The target was a DUF4911 domain-containing protein from Bdellovibrionota.

Target sequence: MSATDYKTQLWHLVLRAPKEESAFIYFQLESNEGLAFYSTLDSSLNAEYRDIELHSPISLKPEVEQFLSYLESKISLERIVDEVIEDTAHIKGHQN

Starting antibody Fv, with heavy chain (HC) and light chain (LC) each numbered sequentially: VH: EVQLQQSGAELVRPGASVKLSCTASGFTITDVLIHWVKQRPEQGLEWIGRINPSNGDTRYAPKFQDKATITADTSSNTAYLQLSSLTSEDTAVYYCTRPASTTVTYLAYWGQGTTLTVSS VL: DIQMTQTTSSLSASLGDRVTISCRASQDIDRRLNWYQQKPDGTVKLLIYYTTFLRSGVPSRFSGSGSGTDYSLTISNLEQEDIATYFCQQSSGKTSTFGGGTKVEIK

This is the structural model for those sequences.
């Protein structure tokens, strides 16, 4: 697998956690700046859980795995989406 | 390329047992759960159950608990579905399928199906 | 166990139509709802996972929606290749269940 392949792909995750744990997850994401783009999915804002969506360059997969292992050791966490997808940001630049 | 290759069609008598196979290529079966799904002629899909090949843990839909046995052989990268005490109700196409990863539950890759005919 | 109901077993529509297929769960499944397409030759493919996410390579005319117990799949512009049976599936419990399927035909 070439280095270029890593740069054109994203790891798409959705993490489900109890709503009271979302602040901890965000704190950890902020402490690991550049690891992923992240947001809470609107569909979970009124639930007893939060679904936190992450997109990370596939080249950072080892670092993201270590981050997830740390979270899983501290809180109840479920990966409800786990996909490798193409980086669509380049495609959006061509839509003009 | 991730593929699930299933064994060929089977014609069996009522009361017998049969063992259907699902061989993985492009991945190691201990990386994911392997699921089995039944489809009777002109009917819908029914989830039979699944196995975690890394530790042998299985779960079954209630109606299949006494009918089906799911096993795996990690050395041959193959999962199996055994069906016992066959009746005409077991005539169906059987699919093996796997999720995208070890942690998710949506079934991303499907085998081609194996047709089982139970006939006297 | 959680029962999944697709009340429409078969529908006919014209090319270019907007088609909506409904799926109802017997209890809240927290958006853990997937959609599968089965072509006439028996080939099964995942279309949509977790209610709204489109599988890579699936045409953008497919979309999913819903929450709680009520979910739907929409084909915005029906094409010939969309002739198939569509199944919803929940995976929120310890077991998994499929809906009965909705067959889409061109009239």
């Amino acid at each position: 697998m070439s280095a270029t392949d890593y740069k054109t792909q994203l790891w798409h995750l959705v993490l489900r956690a109890p709503k009271e744990e979302s602040a901890f997850i965000y704190f950890q994401l902020e402490s690991n700046e550049g690891l992923a783009f992240y947001s809470t999915l609107d569909s979970s804002l009124n639930a007893e859980y939060r679904d936190i969506e992450l997109h990370s360059p596939i080249s950072l997969k080892p670092e993201v795995e270590q981050f997830l292992s740390y979270l899983e050791s501290k809180i109840s966490l479920e990966r409800i989406v786990d996909e490798v997808i193409e980086d669509t940001a380049h495609i959006k630049g061509h839509q003009n | 390329e991730v593929q699930l290759q299933q064994s060929g069609a089977e014609l069996v008598r009522p009361g017998a047992s049969v063992k259907l196979s699902c061989t993985a290529s492009g991945f190691t079966i201990t990386d994911v759960l392997i699921h089995w799904v039944k489809q009777r002629p002109e009917q819908g899909l029914e989830w039979i159950g699944r196995i975690n090949p890394s530790n042998g843990d299985t779960r079954y839909a209630p109606k299949f608990q006494d009918k089906a046995t799911i096993t795996a052989d990690t050395s041959s990268n193959t999962a199996y579905l055994q069906l016992s005490s066959l009746t005409s109700e077991d005539t169906a196409v059987y699919y093996c399928t796997r999720p995208a990863s070890t942690t998710v539950t949506y079934l991303a890759y499907w085998g081609q199906g194996t047709t089982l005919t139970v006939s006297s | 166990d959680i029962q999944m109901t697709q009340t429409t077993s078969s529908l006919s529509a014209s090319l270019g139509d907007r088609v909506t297929i409904s799926c109802r769960a017997s209890q809240d499944i927290d958006r853990r709802l997937n959609w599968y397409q089965q072509k006439p030759d028996g080939t099964v493919k995942l279309l949509i996972y977790y209610t709204t996410f489109l599988r890579s390579g699936v045409p953008s005319r497919f979309s999913g929606s819903g929450s709680g117990t009520d979910y739907s799949l929409t084909i915005s512009n029906l094409e010939q290749e969309d002739i198939a049976t569509y199944f919803c599936q929940q995976s929120s419990g310890k077991t998994s269940t499929f809906g009965g399927g909705t067959k889409v035909e061109i009239k």

All structures and binding effects here were inferred by computation rather than observed.

## Trial 1

HC Ser101Arg/LC Tyr49Lys replaced a CDR-H3 serine hydrogen-bonded to target Asp82 and a framework tyrosine resting on target Val81 and Glu83. As a result, much predicted affinity was lost, and the starting design remained the parent sequence. No reliable pose emerged. Despite the nearby acids, arginine may have been too bulky and lysine a poor cover for valine.

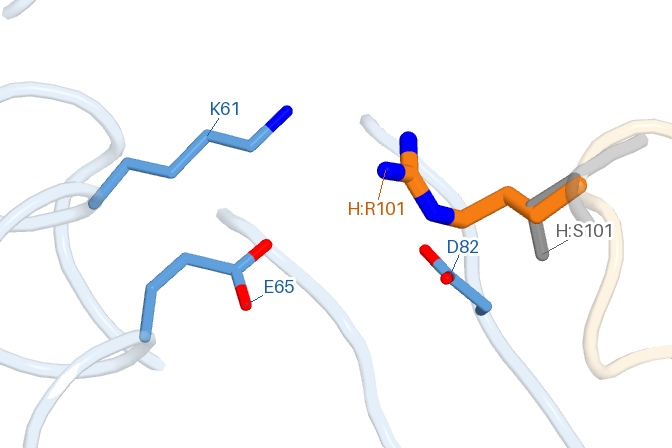
HC Ser101Arg overlaid on the parent pose, with the old side chain gray, the new one orange, and target Lys61, Glu65 and Asp82 blue. Here and below, any dashes link polar atoms that lie close in one sampled model; the text follows the consensus of the predictions, so the two can differ.

## Trial 2

HC Thr103Lys/LC Asp30Glu changed a CDR-H3 threonine lying against target Arg79 and a CDR-L1 aspartate that touched target Tyr49 and hydrogen-bonded through its backbone to target Arg16. Carrying both, the binder was predicted to attach more firmly and became the parent sequence. Those contacts persisted, and LC Glu30 added a salt bridge to target Arg16, probably through its longer reach. Either mutation could have driven the gain.

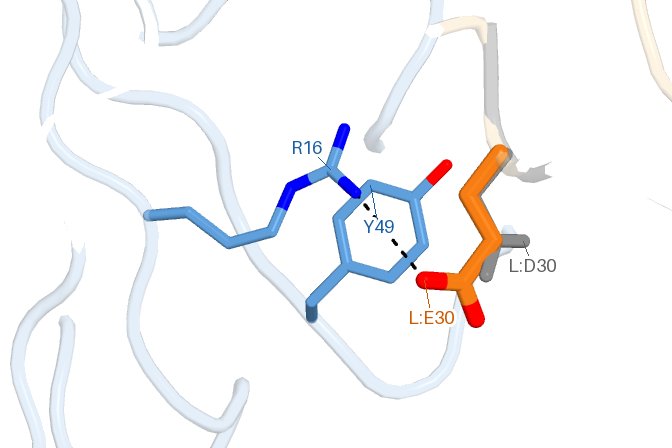
LC Asp30Glu with target Arg16 and Tyr49.

## Trial 3

HC Lys103Val/Val104Ala shortened two residues touching target Arg79, the second also meeting target Val81 and Asp82. For this pair, modelled binding was far lower, and it was dropped. The binder could not be placed with confidence, perhaps because the smaller side chains left CDR-H3 too little packing surface.

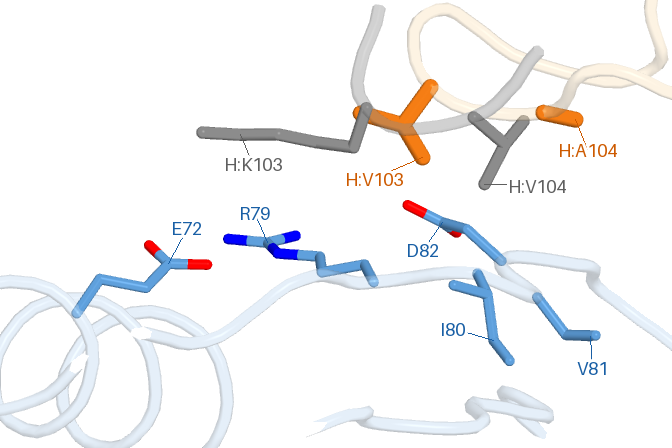
HC Lys103Val/Val104Ala with target Glu72 and Arg79 through Asp82.

## Trial 4

HC Ala100Thr/LC Tyr49Leu altered a CDR-H3 alanine grazing target Asp82 and Glu83, and the tyrosine over target Val81 and Glu83. The pair stabilized the predicted complex and entered the parent sequence. Threonine hydrogen-bonded to the backbone of target Asp82, while leucine kept the tyrosine's contacts. The added bond or a better nonpolar fit might have helped.

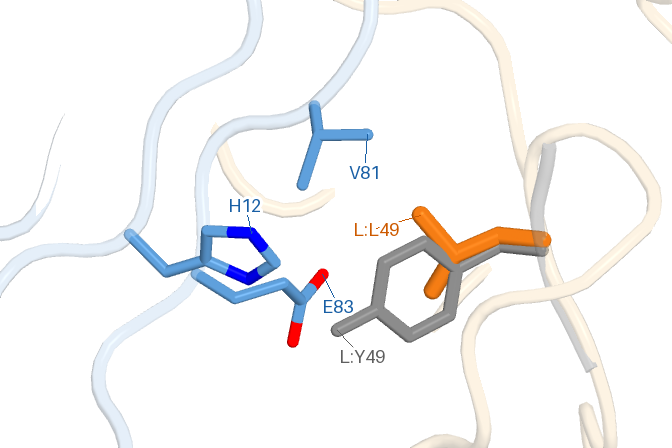
LC Tyr49Leu with target His12, Val81 and Glu83.

## Trial 5

LC Tyr50Ala removed a CDR-L2 side chain that hydrogen-bonded to target Arg16 and Asp51 and lay against target Leu41, Asp51, Ile80 and Val81. Predicted affinity was gained as a result, and the mutation was carried forward. Alanine only brushed target Ile80 and Val81. Also lost were LC Glu30's salt bridge, LC Arg31's hydrogen bond to target Ser43 and LC Phe53's contact with target Glu53. The contacts did not explain the gain.

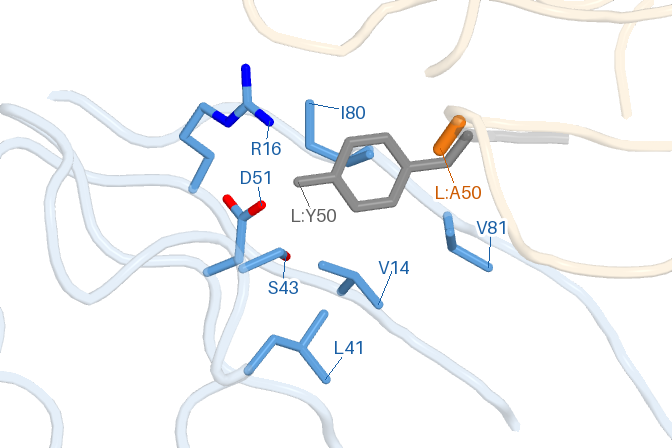
LC Tyr50Ala with target Arg16, Leu41, Asp51, Ile80 and Val81.

## Trial 6

HC Tyr106Thr/LC Phe53Arg replaced two aromatics. The CDR-H3 tyrosine had hydrogen-bonded to target Glu83 and the Asp82 backbone, and the CDR-L2 phenylalanine had covered target His12, Val14, Leu41 and Val81. With these mutations, the binder was expected to attach far less firmly, so the parent sequence stood. No dependable pose was found. Threonine probably lacked the reach, and arginine may have suited the largely nonpolar patch poorly.

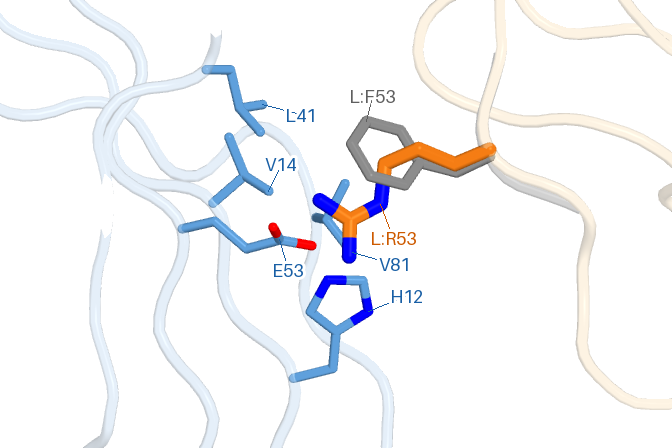
LC Phe53Arg overlaid on the parent pose, with target His12, Val14, Leu41, Glu53 and Val81.

## Trial 7

HC Asn55Ser/Lys103Thr changed a CDR-H2 asparagine with no lasting target contact and the lysine on target Arg79, which by now also formed a salt bridge with target Glu72. Computed binding was much lower, and neither mutation was kept. Serine likewise found no steady partner, threonine only skimmed target Arg79 and Asp82, and the binder shifted, losing a salt bridge between LC Arg55 and target Glu83. Removal of the lysine was the likelier cause, though it was not tested alone.

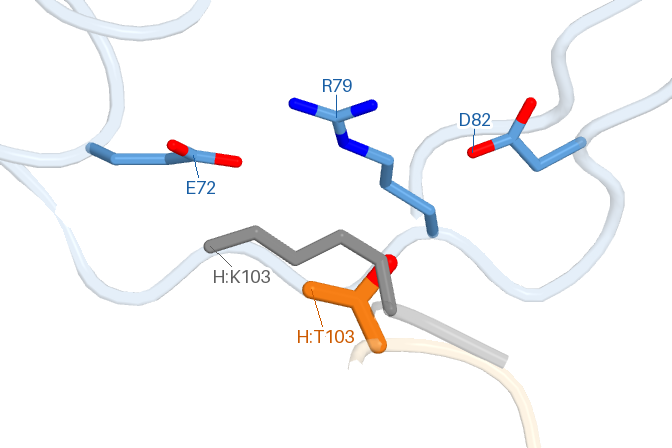
HC Lys103Thr with target Glu72, Arg79 and Asp82.

## Trial 8

HC Tyr106Ser removed the tyrosine that leaned on target Glu83 and hydrogen-bonded to it and to the target Asp82 backbone. It greatly destabilized the modelled complex and was discarded. No clear binding mode remained. This single change suggested that the tyrosine was an anchor, whose packing and reach a short hydroxyl-bearing side chain could not supply.

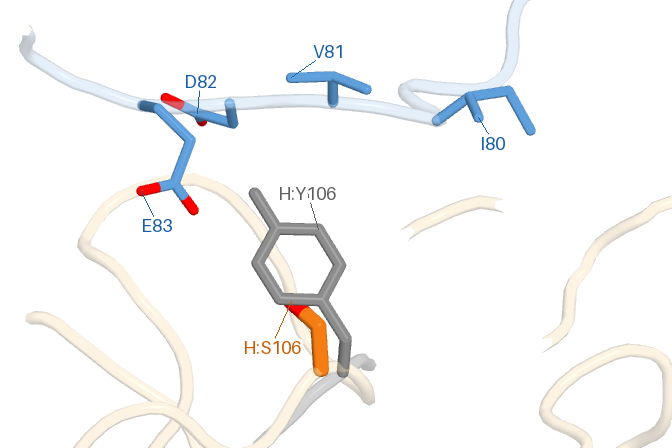
HC Tyr106Ser overlaid on the parent pose, with target Ile80 through Glu83.

## Trial 9

HC Thr100Lys/LC Leu49Asp put charges in place of the threonine bonded to the target Asp82 backbone and the leucine on target Val81 and Glu83. Much predicted affinity was lost, leaving the parent sequence in place. The pose was uncertain. Aspartate may have repelled target Glu83, and lysine may have crowded the target backbone.

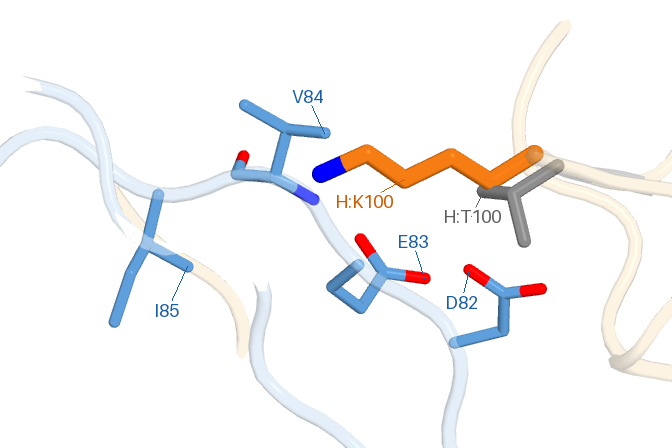
HC Thr100Lys overlaid on the parent pose, with target Asp82 through Ile85.

## Trial 10

HC Lys103Gln/LC Arg32Tyr replaced the lysine paired with target Glu72 and a CDR-L1 arginine paired with target Glu78 but close to the like-charged target Arg16. Carrying these, the binder was predicted to attach much less firmly and was set aside. Glutamine still touched target Arg79, tyrosine met target Arg16 and Ile80 and hydrogen-bonded to target Glu78, and HC Val104 gained contact with target Val81. These neutral contacts apparently could not replace the salt bridges.

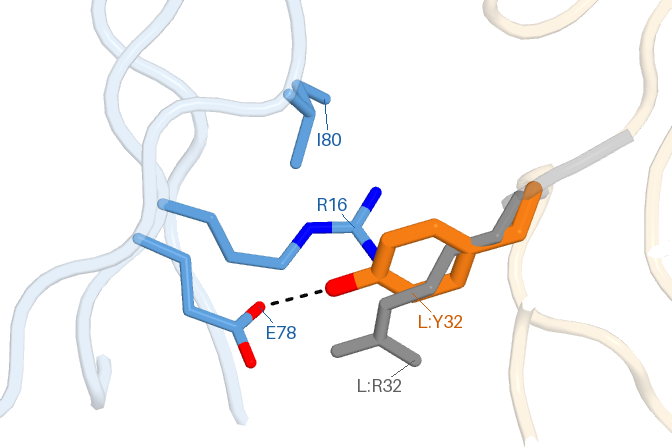
LC Arg32Tyr with target Arg16, Glu78 and Ile80.

## Trial 11

HC Thr100Ile/Tyr106His changed two residues hydrogen-bonded to the target Asp82 backbone. For this pair, predicted binding was far lower, and the parent sequence was retained. Isoleucine rested on target Asp82, histidine scarcely reached target Ile80 through Asp82, and the binder moved, losing LC Arg55's salt bridge. The missing hydrogen bonds plausibly loosened CDR-H3 from this strand.

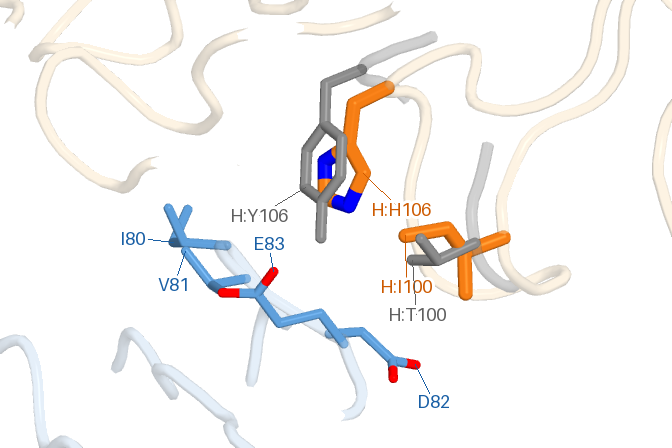
HC Thr100Ile/Tyr106His with target Ile80 through Glu83.

## Trial 12

HC Tyr106Gln/LC Phe53Ser exchanged the rings on target Glu83 and on the patch around target Val14 for polar side chains. The outcome was a strongly destabilized predicted complex, and both were rejected. No trustworthy pose was obtained. Flexible glutamine and small serine probably could not reproduce the aromatic packing.

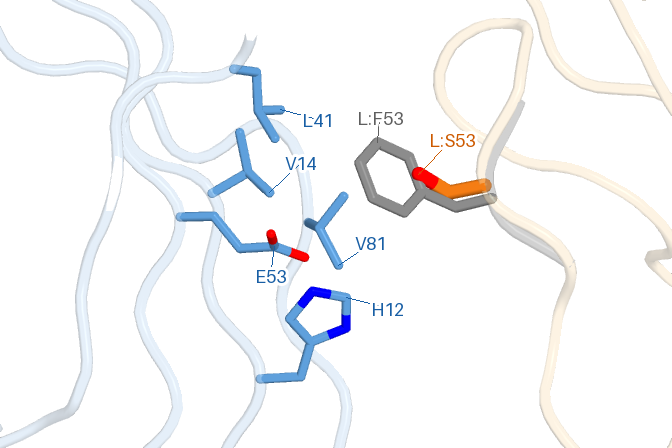
LC Phe53Ser overlaid on the parent pose, with target His12, Val14, Leu41, Glu53 and Val81.

## Trial 13

HC Tyr106Leu/LC Arg32Gly removed the tyrosine bonded to target Asp82 and Glu83 and the arginine paired with target Glu78. As a result, computed affinity fell sharply, and the parent sequence stayed. The binder's placement was unresolved, possibly because leucine lacks a hydroxyl and glycine offers no charge.

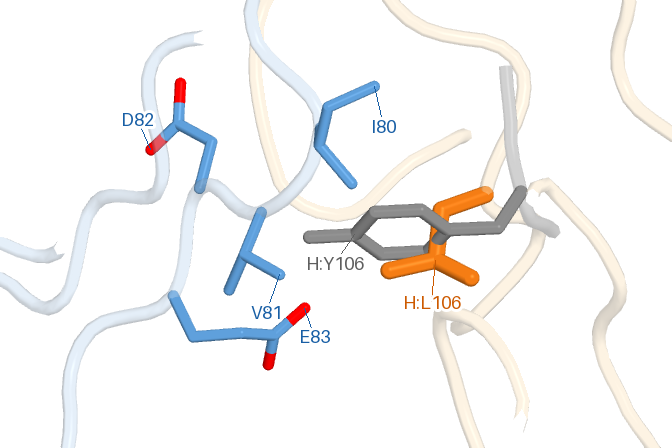
HC Tyr106Leu overlaid on the parent pose, with target Ile80 through Glu83.

## Trial 14

LC Leu49Gly deleted the side chain covering target Val81 and Glu83. With glycine there, the binder was expected to attach far less firmly, so leucine was kept. No convincing pose emerged, suggesting that this framework position needed nonpolar bulk, although added backbone flexibility could also have mattered.

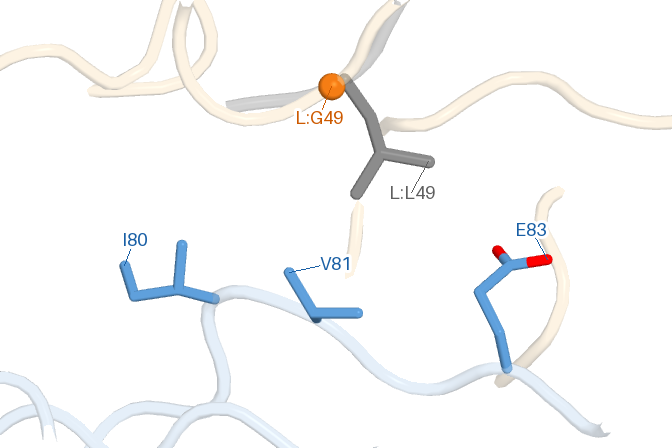
LC Leu49Gly overlaid on the parent pose, with target Ile80, Val81 and Glu83.

## Trial 15

HC Thr100Ala/Thr102Ser reverted the threonine bonded to the target Asp82 backbone and trimmed a CDR-H3 neighbour with no consistent target contact. Predicted binding was about steady, and the parent sequence was unchanged. Alanine only grazed target Asp82 and Glu83. The hydrogen bond therefore seemed dispensable, hinting that LC Tyr49Leu had mattered more in trial 4.

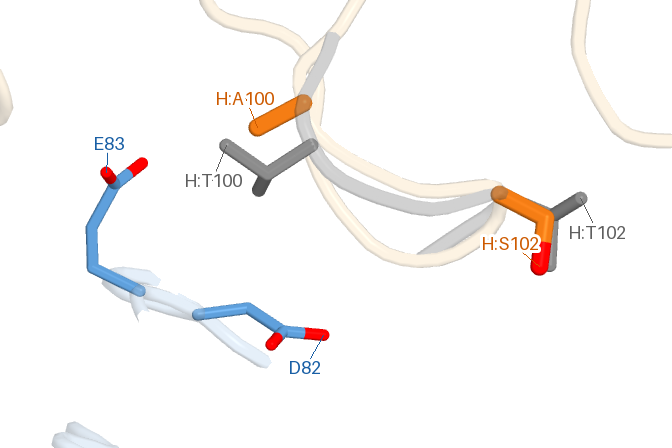
HC Thr100Ala/Thr102Ser with target Asp82 and Glu83.

## Final design

The best design carried HC Ala100Thr/Thr103Lys and LC Asp30Glu/Tyr49Leu/Tyr50Ala, and was predicted to bind far better than the start.

Final sequence: VH: EVQLQQSGAELVRPGASVKLSCTASGFTITDVLIHWVKQRPEQGLEWIGRINPSNGDTRYAPKFQDKATITADTSSNTAYLQLSSLTSEDTAVYYCTRPTSTKVTYLAYWGQGTTLTVSS VL: DIQMTQTTSSLSASLGDRVTISCRASQDIERRLNWYQQKPDGTVKLLILATTFLRSGVPSRFSGSGSGTDYSLTISNLEQEDIATYFCQQSSGKTSTFGGGTKVEIK

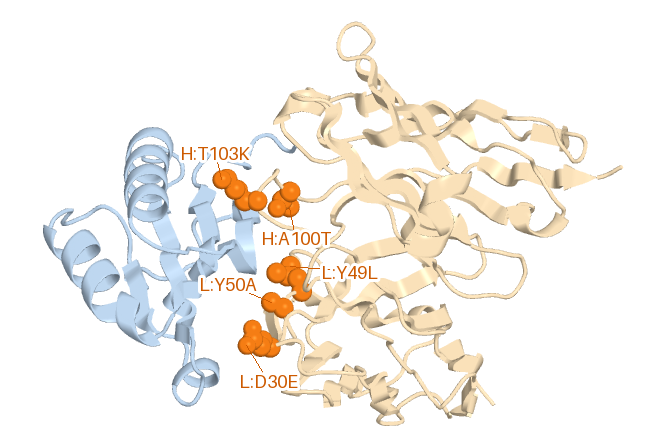
The final complex, with the target pale blue, the binder pale orange, and side chains differing from the start as orange spheres.

## What the target wants

The predictions favored a binder that gripped the target strand from Glu78 to Glu83. The clearest needs were tyrosine at HC 106, hydrogen-bonding to target Asp82 and Glu83, and a nonpolar side chain such as leucine at LC 49. At LC 50, small alanine was preferred to tyrosine despite making less contact.

On evidence from paired mutations only, the predictions also favored positive charges at HC 103 and LC 32, facing target Glu72 and Glu78, and an aromatic at LC 53 over the nonpolar patch. The same held for small, polar HC Ser101, nonpolar HC Val104 and acidic LC Glu30. HC 100 accepted threonine or alanine.

They disfavored shrinking HC Tyr106 or LC Leu49, and variants that neutralized HC Lys103 or LC Arg32 or placed charges at LC 49 or LC 53.